# Designing a minibinder against a bacterial MFS transporter permease

Target, a bacterial MFS transporter permease (possibly a single domain of it): MNTDSNDARSENPEVVIPKEKAVFRLDANGCWHNQGGRFRNKKIIDFFHASIRKDARGYFLRQNRGNCVERVYFPYEDTALFVFNVIPGTPLELVLNTGKRLPLEPRKLFVQNDSLYVADGEQRVKFTERSLMAISGLMTFENENYFITQAGRKYPIAKR

Starting binder: GKVYIDDDGNLVIIDEDGNVYKKPLSEIDPDDFETEDVVDLKELLKNSDVYVEKNDDIYTIYFLTKSGSVYTLLVR

Structure prediction before any mutation:
Amino acid sequence: MNTDSNDARSENPEVVIPKEKAVFRLDANGCWHNQGGRFRNKKIIDFFHASIRKDARGYFLRQNRGNCVERVYFPYEDTALFVFNVIPGTPLELVLNTGKRLPLEPRKLFVQNDSLYVADGEQRVKFTERSLMAISGLMTFENENYFITQAGRKYPIAKR
Amino acid sequence: GKVYIDDDGNLVIIDEDGNVYKKPLSEIDPDDFETEDVVDLKELLKNSDVYVEKNDDIYTIYFLTKSGSVYTLLVR
């Protein structure tokens, strides 16, 4: 017999903090900034990235304040999602700034304005310079198009 | 870095280089926090892991709470 009296999973009220009130922003390289400058503390940076969520209004940080949960919408320059790491394998595994992992699907890759992205549903995920370097040995440029090789097969990378 | 409130009512900041900065609590603007909630700085300090960054003349203090949130305070 299950008593259920100890279920602590009740959600607190959620509060929207609109983007116009945000005191921080995410730049095109995946760095966080406030009025004091760029964040440098690794624990705080990791916390901010791990807190990113999305809903119909856009991207926000989910902040549990104890008696409420804040959805803190924030401005970002290009994308809110980034590939931070690439793990070897067949297929390669992409680790996003949020901690989410995606298998590399070459057909979802695209190049725009000299940057590499991957589509995750309707979301755009940007490769950082570090993560781009991690896969650059698998990439070639032929006849004005980029290609990527995975598992012995060569795929064109879309231009957008 | 370390942050505490001394017996004279000052916010004391010790950065990662060991530099010490003091500012009276009366000079701290509540609007310098990222949330509109009432913030009790003494309680926040007691219940948070605290991190300090300095850039030029600005200290940024991050409070990582047990509940899984971050408060940020800018001090000049």

All structures and binding effects here are computed predictions, not experimental results.

## 1. L64->H/S69->A

The predicted effect of the binder edits L64->H/S69->A is strongly negative. In the starting design, which is the initial template, strand residue L64 rests on target F47, while S69 hydrogen-bonds to target R65 and the backbone of target N64. The candidate has no reliable bound pose, and either edit could be responsible.

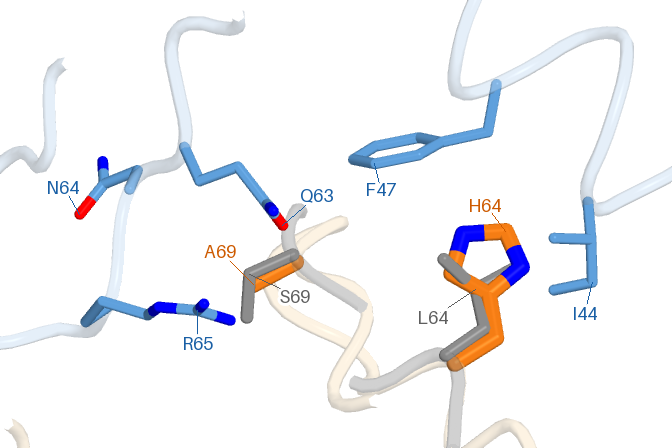
L64->H/S69->A near target I44, F47, Q63, N64 and R65, with old side chains gray, new ones orange and target residues blue. Only one of the repeated predictions is pictured each time, with dashes for its possible hydrogen bonds; only those that persist from model to model count as bonds in the text.

## 2. E36->R/R76->F

With E36->R/R76->F, the candidate ranks lower. Loop residue 36 trades a salt bridge with target K21 for one with target E70, and terminal F76 loses the arginine's faint contact with target Q35. Binder T35 no longer hydrogen-bonds to target E70, and binder I58 leaves target G36, so the new charge pair may cost more than it brings.

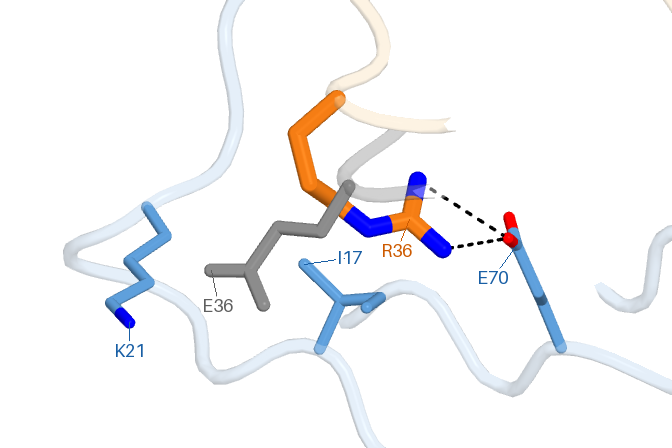
E36->R beside target I17, K21 and E70.

## 3. G68->K/S69->P

G68->K/S69->P ranks far below the template. G68 grazes target F47 and N64, and S69 lies against target Q63 and R65; after the edits, the binder cannot be placed with confidence. Lysine adds bulk and proline removes a backbone NH, either of which could disturb this strand.

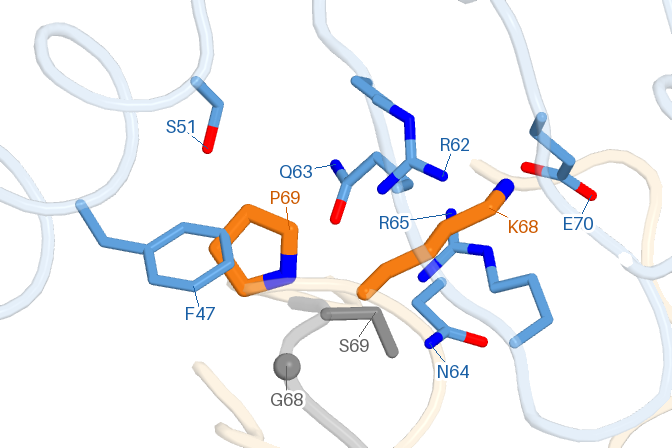
G68->K/S69->P laid onto the template's pose, near target F47 and R62 through R65.

## 4. T35->Q/E53->R

For T35->Q/E53->R, the predicted effect is sharply negative. T35 hydrogen-bonds to target E70, and strand residue E53 to the backbone of target R40 and N41. The candidate's pose is uncertain. Arginine plausibly suits this site poorly, since it cannot accept hydrogen bonds as a carboxylate does and brings positive charge near target R40.

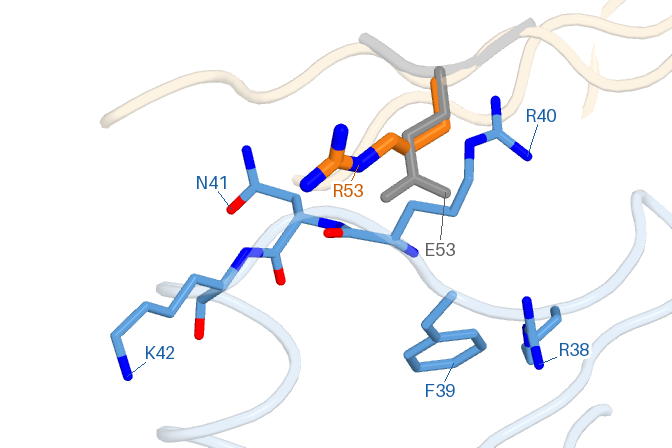
E53->R laid onto the template's pose, beside target R38 through K42.

## 5. E53->D/I58->E

The E53->D/I58->E candidate ranks much lower. D53 keeps the hydrogen bonds to the backbone of target R40 and N41 but no longer reaches target F39. E58 only brushes target G36, where isoleucine packs, and binder K54 loses its backbone bond to target R40. The pair leaves open which change matters more.

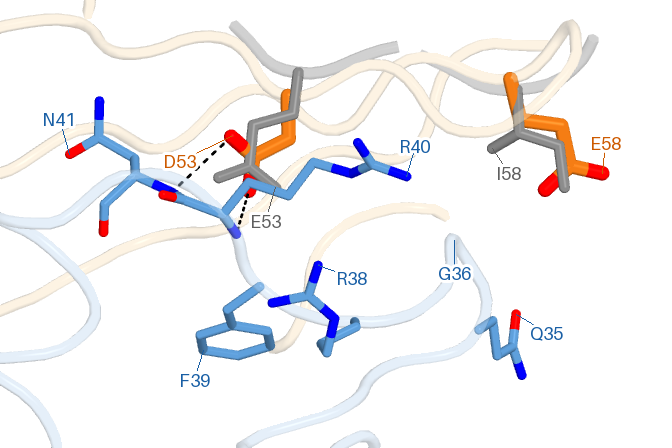
E53->D/I58->E with target Q35, G36 and R38 through N41.

## 6. Y51->L/L64->W

Y51->L/L64->W has a large negative predicted effect. Strand residue Y51 covers target N41, K43 and I44, whereas leucine reaches only the last. W64 spreads from target F47 onto K43 and I44, but binder V70 loses target F48 and binder E53 loses target F39. Despite gains at target F24 and N34, the bulky ring may unsettle the packing against the target helix.

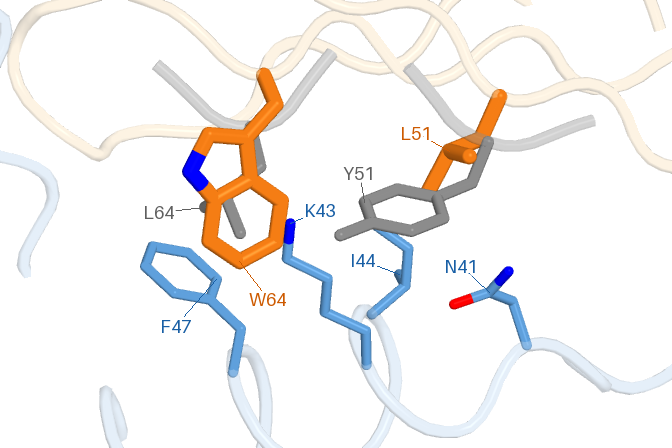
Y51->L/L64->W against target N41, K43, I44 and F47.

## 7. T35->I/S69->D

T35->I/S69->D drops far down the ranking. Both edits remove a hydroxyl from a hydrogen-bonding residue, T35 at target E70 and S69 at target N64 and R65. No dependable pose emerges, so nothing shows aspartate pairing with the nearby arginine.

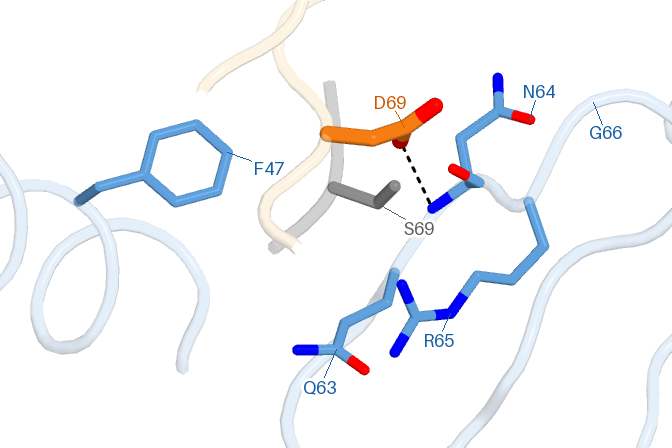
S69->D near target F47 and Q63 through G66.

## 8. E53->D/S67->E

The predicted effect of E53->D/S67->E is positive, and this candidate becomes the template. D53 retains the bonds to the backbone of target R40 and N41 and packs against both. Loop residue E67 settles on target N64, which serine hardly reaches. Binder N55 gains contact with target G37 and a bond to the backbone of target R38, although the links from binder T35 and E36 to target E70 and K21 disappear.

Neither edit is isolated, but aspartate is evidently tolerated at 53, which casts suspicion on I58->E in candidate 5.

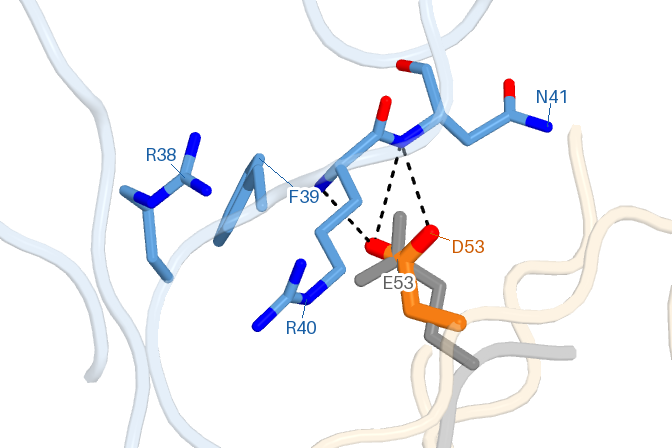
E53->D beside target R38, F39, R40 and N41.

## 9. S69->G

S69->G ranks higher and is carried forward. Glycine gives up the serine's packing on target Q63 and R65 and its bond to the backbone of target N64, keeping only light contact. Binder E67 now makes a backbone hydrogen bond to target N64. Removing the side chain may let the backbones fit together better, consistent with the poor showing of pairs containing alanine, proline or aspartate here.

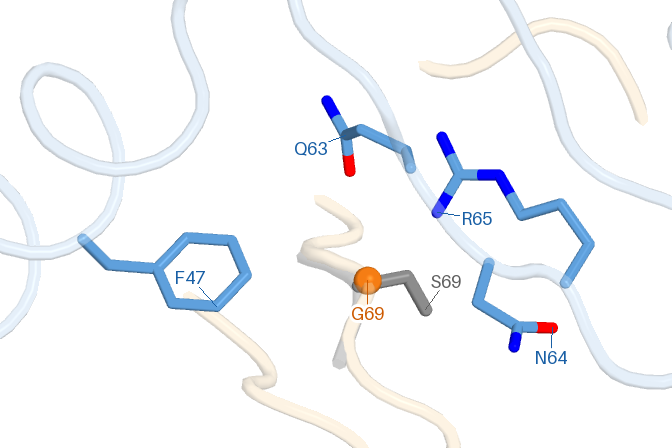
S69->G near target F47, Q63, N64 and R65.

## 10. D53->N/Y62->E

With D53->N/Y62->E, the predicted effect is heavily negative. N53 loses the bonds to the backbone of target R40 and N41, and binder N55 lets go of target R38 and R40. On the neighboring strand, E62 still touches target I44 but lacks the tyrosine's contact with target F39. Losing both a carboxylate and an aromatic surface probably outweighs new loop bonds to target R65 and E70.

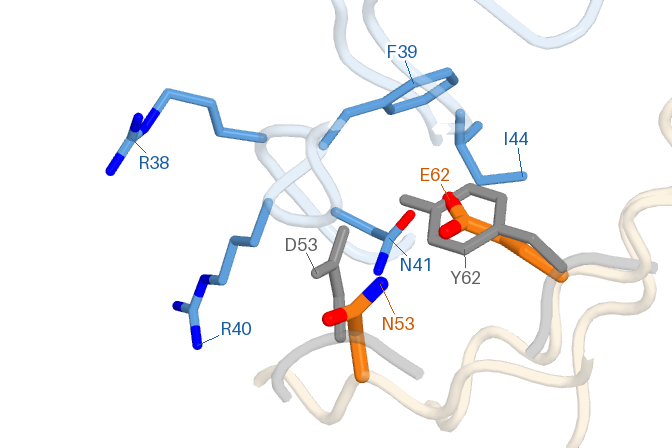
D53->N/Y62->E with target R38 through N41 and I44.

## 11. E34->Q

E34->Q leaves the ranking essentially unchanged, and the template stays. Glutamine in this loop still packs on target V23 but drops the glutamate's hydrogen bonds to target N34 and the backbone of target Q35. Those bonds appear to contribute little.

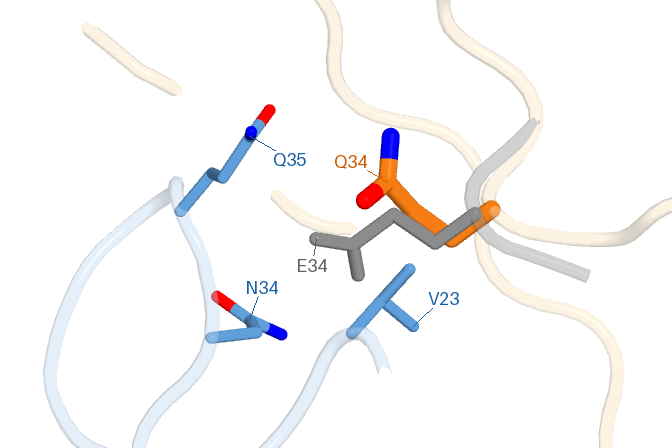
E34->Q beside target V23, N34 and Q35.

## 12. L64->Y/G69->N

L64->Y/G69->N ranks far lower. Y64 contacts target F47 as leucine does, and N69 adds a bond to the backbone of target N64. However, binder D53, N55 and E67 lose bonds to target N41, R38 and N64, respectively, while binder T35 and E36 gain bonds to target E70. The added bulk may shift the binder out of its better fit.

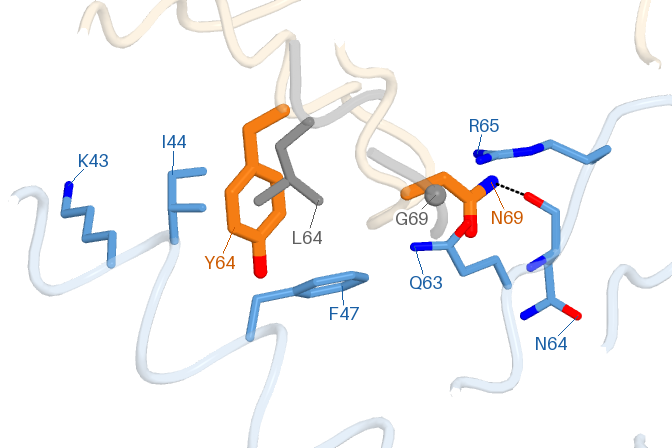
L64->Y/G69->N near target K43, I44, F47 and Q63 through R65.

## 13. I58->L/E67->G

The predicted effect is markedly negative for I58->L/E67->G. Leucine preserves the contact with target G36. G67 keeps the backbone bond to target N64 but loses the glutamate's packing on target N64 and G66. Binder N55 loses its bond to target R38, while binder Y62 gains one to target N34. These modest changes do not fully explain the drop.

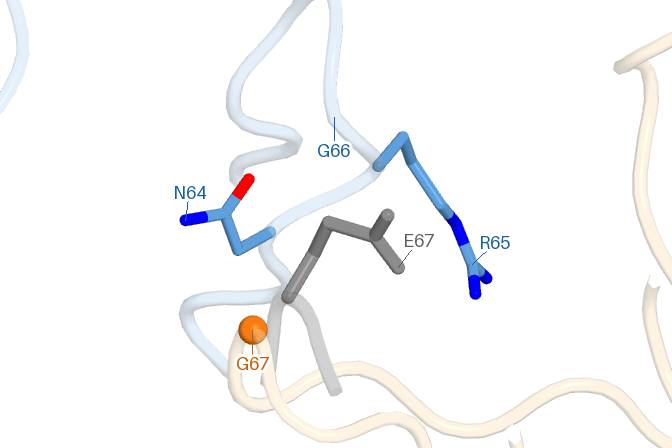
E67->G beside target N64, R65 and G66.

## 14. E34->Q/E36->Y

E34->Q/E36->Y ranks higher, giving a new template. E36 has no stable target contact, whereas Y36 nestles among target I17, A22, V23, E70 and V72 and hydrogen-bonds to the backbone of target V23. Binder V70 and L74 also gain contacts with target I44 and G36, though binder E67 loses its bond to target N64.

Q34 again touches only target V23. Since that edit is neutral alone, the tyrosine probably supplies the gain, its ring covering a largely nonpolar patch.

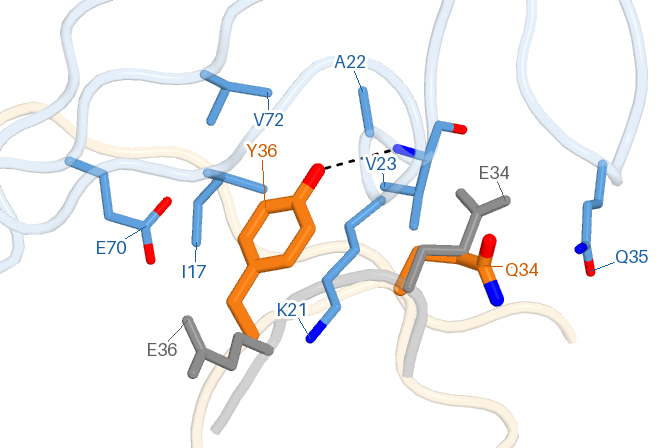
E34->Q/E36->Y among target I17, K21, A22, V23, Q35, E70 and V72.

## 15. L64->F/Y71->A

L64->F/Y71->A has a strongly negative predicted effect. The edits enlarge the side chain facing target F47 and remove the strand tyrosine lying on target R65. No credible pose results, perhaps from crowding at one site, lost packing at the other, or both.

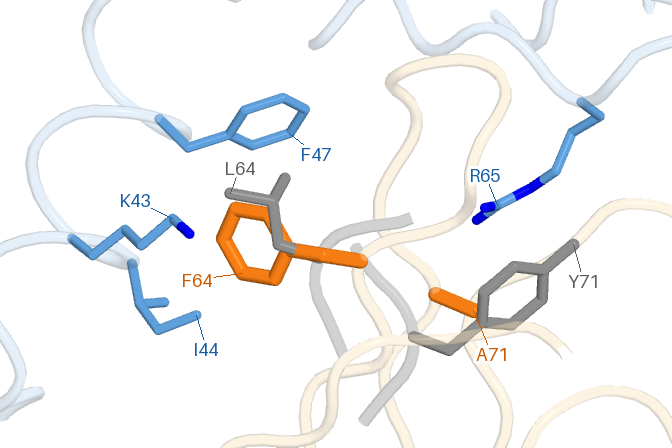
L64->F/Y71->A near target K43, I44, F47 and R65.

## 16. K54->Q

K54->Q ranks about level with the template and is not kept. This strand position bonds to target R40 through its own backbone, which glutamine does equally well. Binder V70 loses contact with target I44 at little apparent cost.

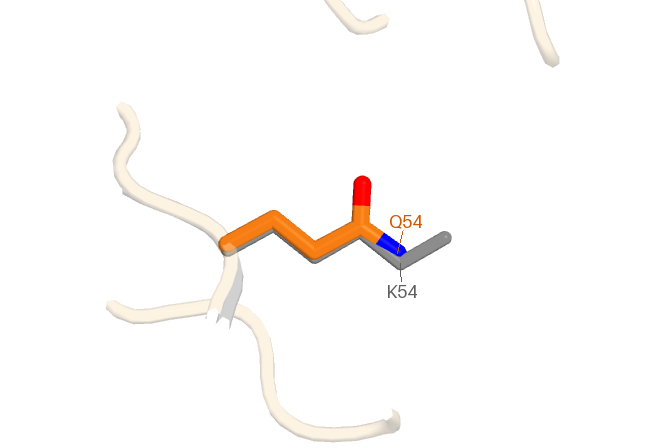
K54->Q, with no target residue close enough to be drawn.

## 17. Y62->K

Y62->K ranks far lower. Tyrosine packs on target F39 and I44, and with lysine the model finds no convincing pose. This single edit, together with the glutamate in candidate 10, suggests that the hydrophobic site wants a ring rather than a charge of either sign.

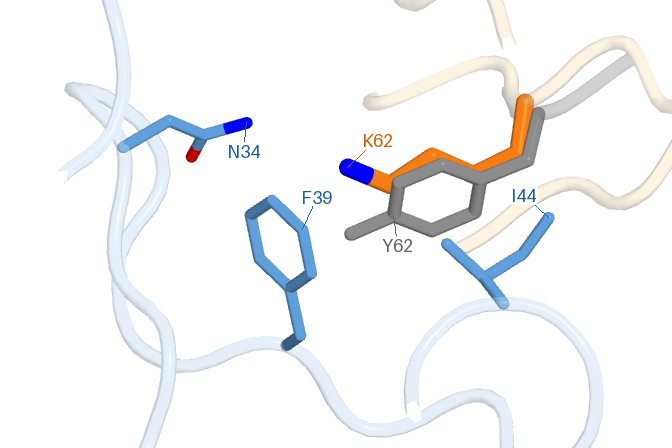
Y62->K near target N34, F39 and I44.

## The best design and what the target favors

Candidate 14 is the best overall, carrying E34->Q/E36->Y/E53->D/S67->E/S69->G. It ranks far above the start, and its interface is predicted with confidence.

Final binder: GKVYIDDDGNLVIIDEDGNVYKKPLSEIDPDDFQTYDVVDLKELLKNSDVYVDKNDDIYTIYFLTKEGGVYTLLVR

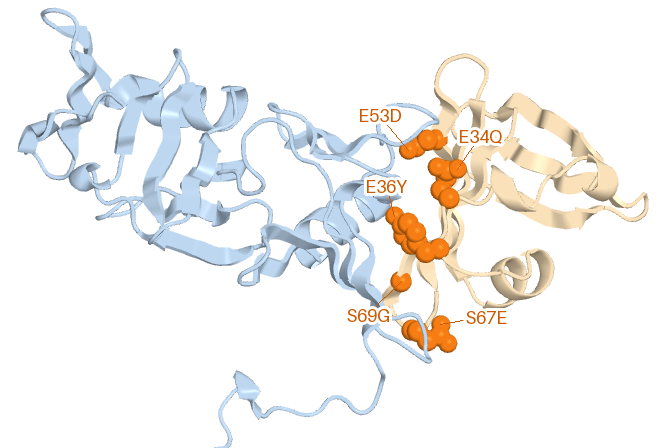
The final complex, with the target pale blue, the binder pale orange and side chains that differ from the start as orange spheres.

The predictions favor hydrophobic cover for target F39, I44, F47 and F48, supplied by binder Y51, Y62, L64 and V70. A tyrosine at binder position 36 suits the patch around target I17, V23 and V72.

Along target G36 through N41, they favor an acidic side chain at binder 53, supported by N55, I58 and the backbone of 54. Along target Q63 through G66, they favor glycine at binder 69, with E67, Y71 and the backbone bonds of V70 alongside. Binder positions 34 and 54 tolerate glutamine.

The clearest thing to avoid is lysine at binder 62. Glutamate at 58 or 62, arginine or asparagine at 53, rings at 64 and bulk at 69 also look unfavorable, though each appears only in paired edits.